User: The target is a YgjP-like metallopeptidase domain-containing protein from Micrococcaceae.

Target sequence: MRTEHHITVDELPVLVRRSSRRHKTVSARWENGILCLAVPATMSPTAVETWARTMRERLSSRASPAARTDEELMRRAEKIAHSVFDGRGIPTSIRWVTNQRMRWGSATLSTGAIRISHMLEHMPPWVIDYVIGHEMAHLIVPYDGHGAQFKALEHQLPRVAEAKAFLDGVVWARRLGDGGAPDVAGGKAEES

Starting minibinder: MKKYTPYEANIYAIYKGEKIKVPKSLAKDEDGKIVIWDLEDDVPVLEFVRLDENGNVLPVEVE

Advisor: All structures and binding outcomes here come from computation, not from measurement.

User: Binder Phe48 rests against target Thr25 and Ser27. What does Phe48Ile do?

Advisor: It is predicted to be highly deleterious, leaving no reliable binding pose. A branched side chain probably cannot cover this stretch of target strand as the flat ring does.

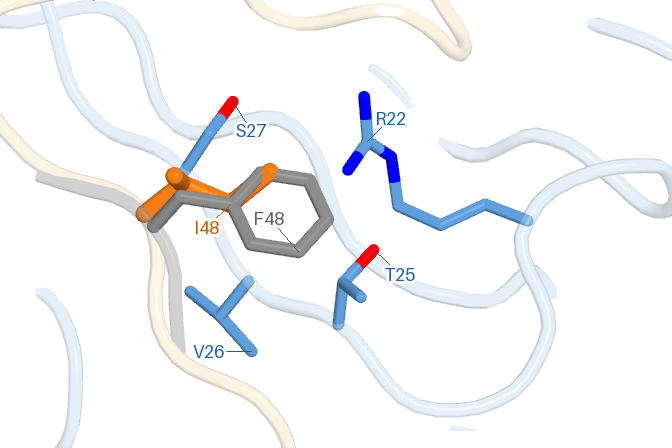
Phe48Ile, with the old side chain gray, the new one orange, and target Thr25, Val26 and Ser27 blue. Throughout, dashed lines are the polar contacts of just the one model drawn; the text goes by what most predictions agree on, which may be fewer bonds.

User: And Glu47Phe+Phe48Trp+Glu53Met? Glu47 pairs with the target's Ala28 backbone, touches Met55 and Leu59, and salt-bridges Arg58 and Arg62. Phe48 covers target Thr25 and Ser27, while Glu53 grazes target Lys24.

Advisor: This variant is predicted to bind far more weakly, with no dependable placement. Lost charge pairing or excess aromatic bulk could be responsible.

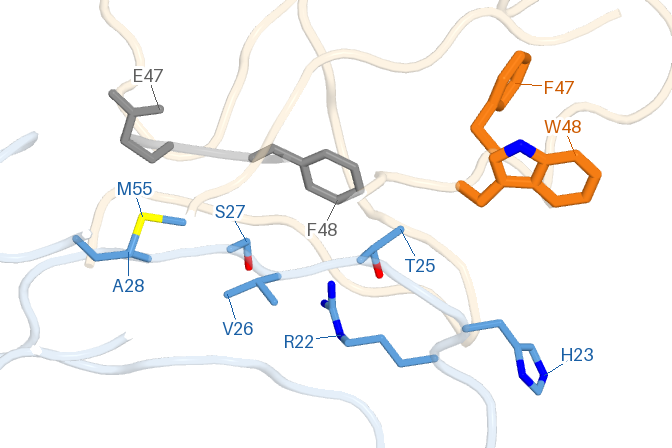
Glu47Phe and Phe48Trp near target Thr25, Ser27, Ala28 and Met55.

User: Binder Asp38, on a strand, salt-bridges target Arg22 and hydrogen-bonds to Ser27. How does Asp38Glu fare?

Advisor: The predicted effect is strongly negative, and the pose becomes uncertain. Since the charge is unchanged, the extra methylene may push the carboxylate out of line with its partners.

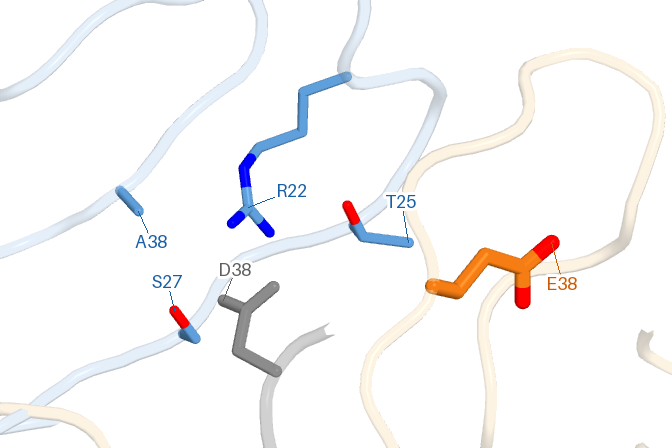
Asp38Glu beside target Arg22 and Ser27.

User: What about Val43Ala+Glu47Val+Leu51Gln? Val43 touches target Arg29, Glu47 bridges to the target's helical arginines, and Leu51 meets target Trp51 and Lys24, bonding to the latter's backbone.

Advisor: The combination is computed to be very unfavorable. No clear complex emerges, perhaps because it sacrifices both nonpolar packing and salt bridges.

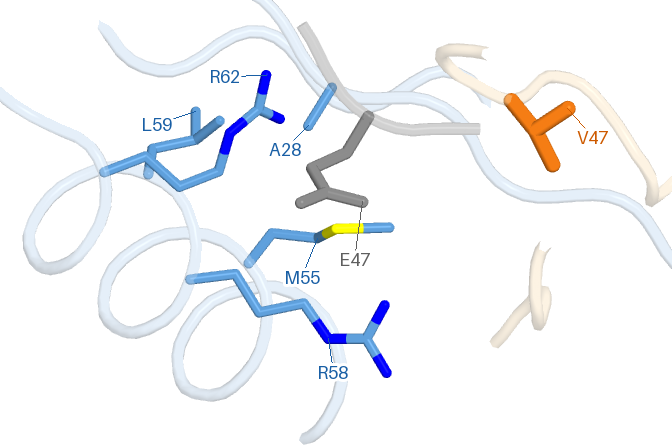
Glu47Val facing target Met55, Arg58 and Arg62.

User: Binder Leu46 lies against target Leu59, and its backbone bonds to target Ala28 and Arg62. What happens with Leu46Phe?

Advisor: This variant is predicted to bind more tightly and becomes the incumbent. Phe46 keeps the strand pairing and contacts target Ala28, Arg29, Leu35, Met55 and Leu59. Filling the space between the target's sheet and helix apparently outweighs losses that include binder Glu47's bridge to target Arg62.

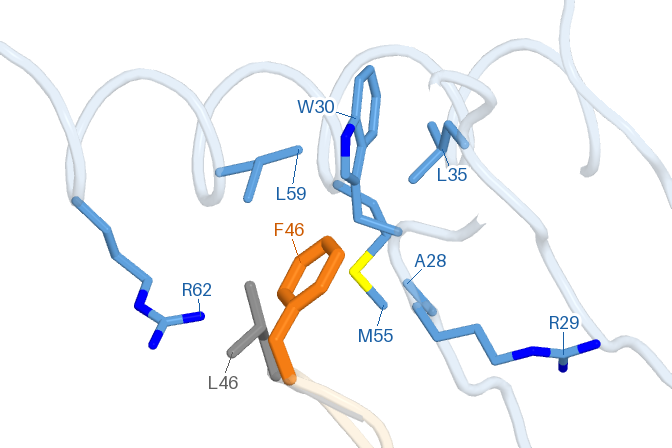
Leu46Phe among target Ala28, Leu35, Met55 and Leu59.

User: On that incumbent, what does Asp41Leu+Phe48Glu do? Loop residue Asp41 salt-bridges target Arg2 and Arg22, and Phe48 covers target Thr25 and Ser27.

Advisor: It is predicted to be severely damaging, without a trustworthy pose. Removing an acid from the arginines and replacing a packed ring with a charge are both plausible causes.

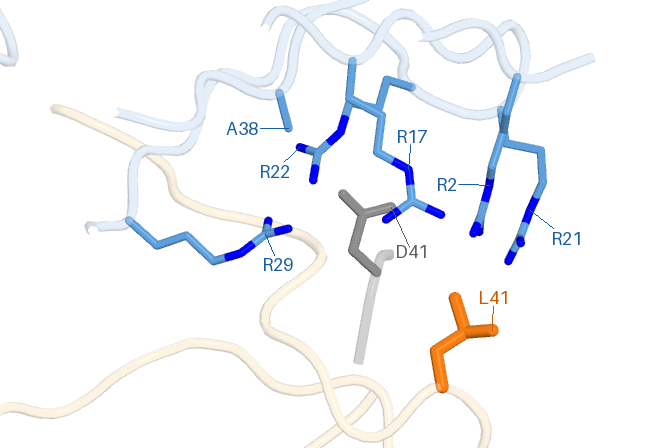
Asp41Leu near target Arg2, Arg17 and Arg22.

User: Consider Pro23Val+Lys33Arg+Asp41Glu. Pro23 touches target Thr25, Lys33 sits near the like-charged target Arg62, and Asp41 pairs with target Arg2 and Arg22.

Advisor: The design is predicted to bind much more weakly than the incumbent, and its position is unresolved. Losing proline might loosen its loop, but no single substitution can be blamed.

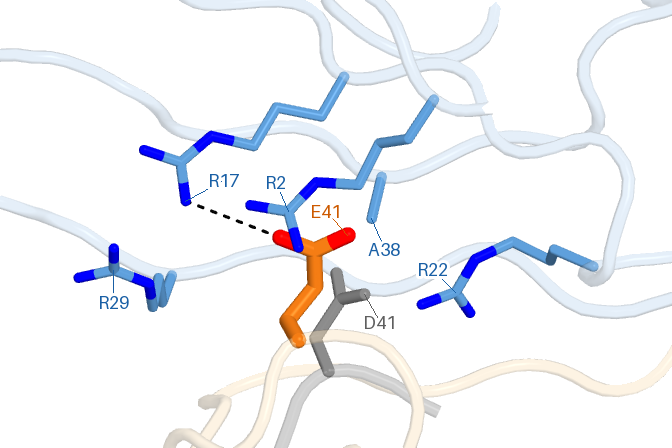
Asp41Glu with target Arg2, Arg17, Arg22 and Arg29.

User: How about Asp41Glu+Val49Thr+Arg50Phe? Asp41 has those same bridges. Val49 pairs with the target's Val26 backbone and touches Val26 and Trp51, while Arg50 leans on target Lys24.

Advisor: The predicted effect is sharply negative. No convincing pose remains, though one possible reason is that threonine brings a hydroxyl into a hydrophobic patch.

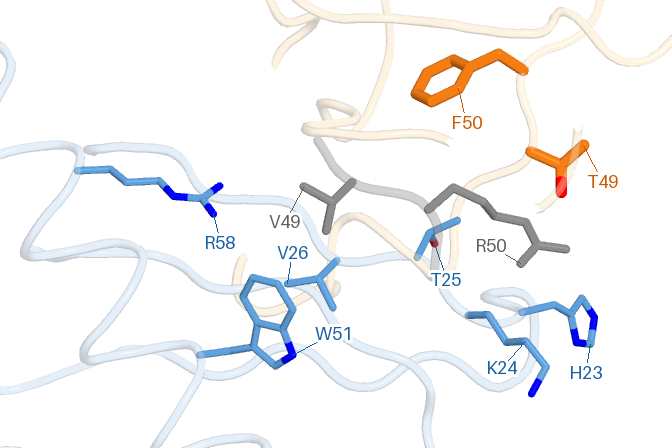
Val49Thr and Arg50Phe beside target Lys24, Val26 and Trp51.

User: And Val45Phe+Val49Phe? Val45 lies over target Ser27, Ala28 and Arg29, and Val49 against target Val26 and Trp51.

Advisor: The pair is computed to be highly unfavorable, with no well-defined docking. Either ring may be too bulky to let the binder and target strands meet.

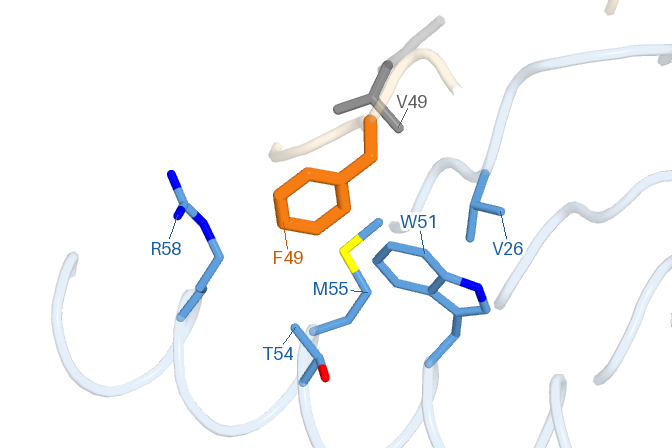
Val49Phe near target Val26, Trp51 and Met55.

User: What follows from Asp31Asn+Glu40Gln+Asp41Asn in the binder's loops? Asp31 has no lasting target contact, Glu40 touches target Arg22, and Asp41 bridges target Arg2 and Arg22.

Advisor: This is predicted to be strongly deleterious, and the binder cannot be placed reliably. Turning acids into amides probably reduces attraction to the arginine-rich surface.

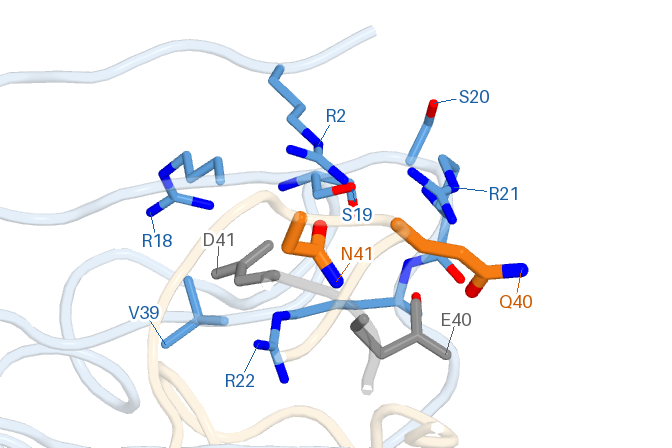
Glu40Gln and Asp41Asn near target Arg2, Arg21 and Arg22.

User: Take Val45Ala+Phe46Tyr+Arg50Asp. Val45 covers target Ser27 through Arg29, Phe46 reaches target Leu35, Met55 and Leu59, and Arg50 touches target Lys24.

Advisor: It is predicted to bind more weakly. Ala45 and Asp50 only skim the target, and Tyr46 gains target Trp30 but loses Leu35 and Met55. Thinner packing likely costs more than the restored bridge from binder Glu47 to target Arg62 repays.

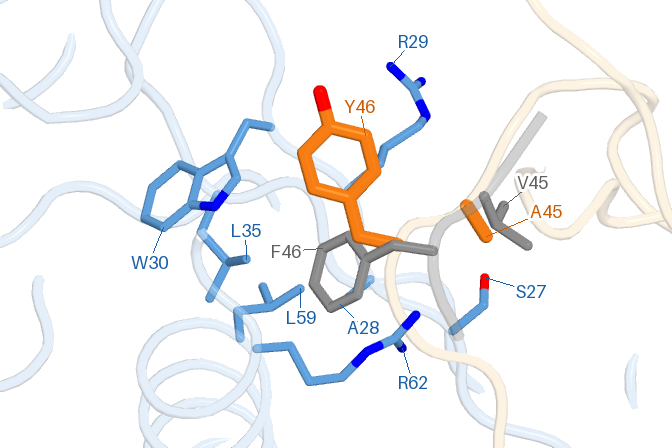
Phe46Tyr and Val45Ala with target Ser27, Arg29, Trp30 and Leu59.

User: What of Ser25Val+Asp41Glu+Arg50Phe? Ser25 makes no persistent target contact, Asp41 bridges target Arg2 and Arg22, and Arg50 meets target Lys24.

Advisor: The set is predicted to be very damaging. Val25 stays off the interface, Glu41 bridges target Arg17, Arg22 and Arg29 and touches Ala38, and Phe50 lies on target Lys24 and Thr25. These contacts do not explain the decline.

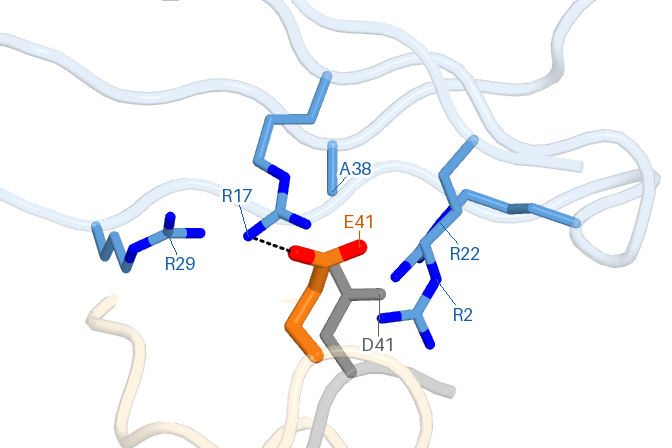
Asp41Glu amid target Arg17, Arg22, Arg29 and Ala38.

User: And Glu30Arg+Asp41Glu+Leu51Phe? Glu30 has no regular target partner, Asp41 holds its arginine bridges, and Leu51 contacts target Lys24 and Trp51.

Advisor: The predicted effect is heavily negative, with no credible pose. Added positive charge may repel this basic surface, or the larger ring may crowd target Trp51.

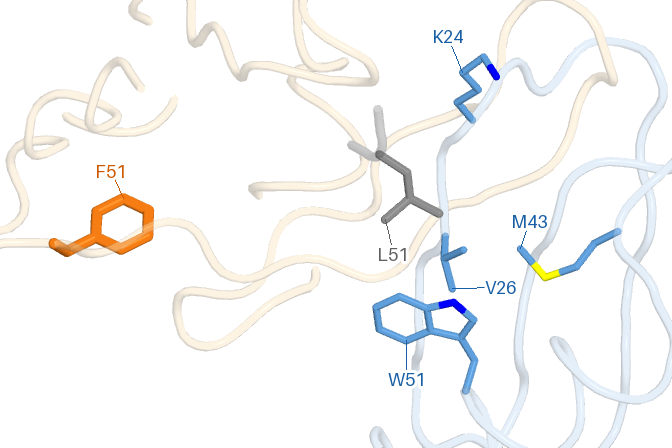
Leu51Phe beside target Lys24, Val26 and Trp51.

User: How does Glu40Ile+Asp41Glu+Glu47Asp do? Glu40 touches target Arg22, and Asp41 bridges target Arg2 and Arg22. Glu47 pairs with the target's Ala28, touches Met55 and bridges Arg58.

Advisor: It is predicted to be beneficial, and all three substitutions join Phe46 in the incumbent. Ile40 lies along target Arg21 and Arg22, Glu41 bridges only target Arg2, and Asp47 keeps those partners while adding a bridge to target Arg62. Elsewhere, binder Lys24 and Pro44 gain hydrogen bonds, while binder Phe46, Phe48 and Leu51 lose some packing. The isoleucine contact or the new bridge may help, but their effects cannot be separated.

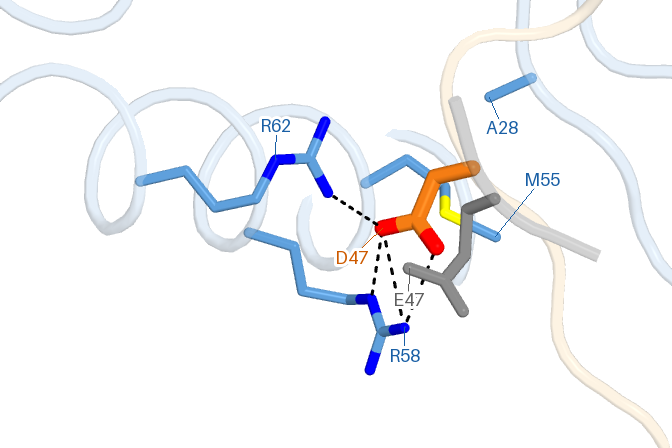
Glu47Asp with target Ala28, Met55, Arg58 and Arg62.

User: What about Lys24Phe+Phe46Leu? Binder Lys24, on a strand, hydrogen-bonds to target Ser27 close to the positive Arg22. Phe46 now contacts target Ala28, Arg29, Trp30, Leu35, Leu59 and Arg62.

Advisor: The pair is predicted to be advantageous and gives a new incumbent. Phe24 covers target Thr25 and Ser27, while Leu46 retains the strand pairing and touches target Trp30 and Leu59. Binder Glu41 gains a bridge to target Arg17, and Ile40's backbone bonds to target Arg2. Trading charge repulsion for packing plausibly helps, especially as leucine earlier trailed phenylalanine at position 46, though no variant isolates Lys24Phe.

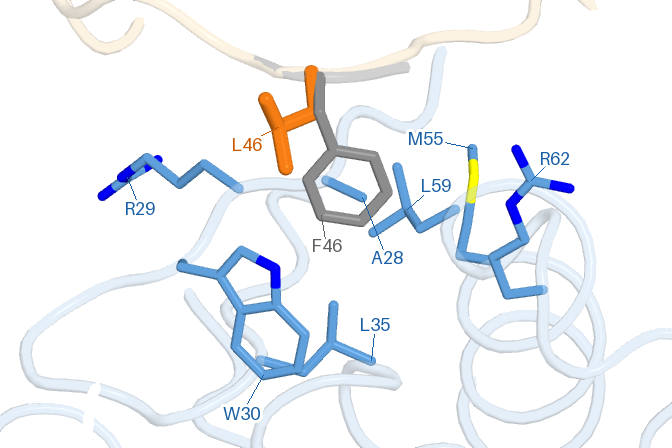
Phe46Leu near target Ala28, Trp30 and Leu59.

User: Which design is best overall?

Advisor: The incumbent, carrying Lys24Phe+Glu40Ile+Asp41Glu+Glu47Asp with Leu46 restored, is predicted to bind far more tightly than the starting design, through a confidently modelled interface.

Final sequence: MKKYTPYEANIYAIYKGEKIKVPFSLAKDEDGKIVIWDLIEDVPVLDFVRLDENGNVLPVEVE

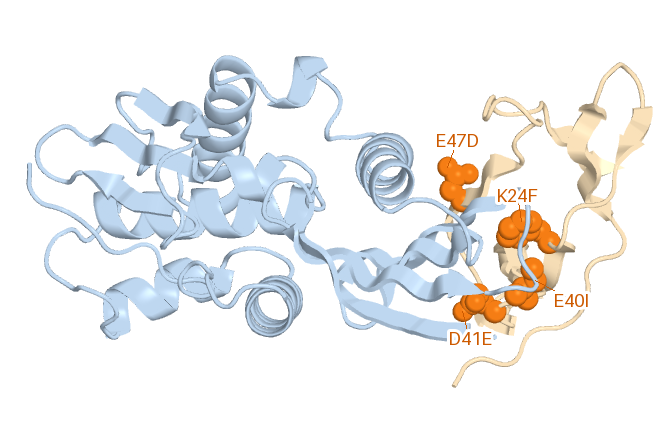
The final complex, target pale blue and binder pale orange, with side chains that differ from the start as orange spheres.

User: What does this target want from a binder?

Advisor: The predictions favor a binder strand and adjoining loop whose residues 46, 47, 49 and 51 pair with the backbone of target Ala28, Val26 and Lys24. Hydrophobic side chains support that pairing: leucine or phenylalanine at 46 against target Leu59, Val49 and Leu51 against target Trp51, and phenylalanines at 24 and 48 over target Ser27. Acids meet the target's arginines, with aspartate at binder 38 and either acid at 41 and 47, depending on the surrounding substitutions. Position 40 can be nonpolar.

The clearest predicted liabilities are Phe48Ile and Asp38Glu, each seen alone. Combined substitutions also suggest avoiding neutralizing the loop acids together, adding positive charge, resizing Val45, or putting bulky or polar groups at binder positions 49 and 51.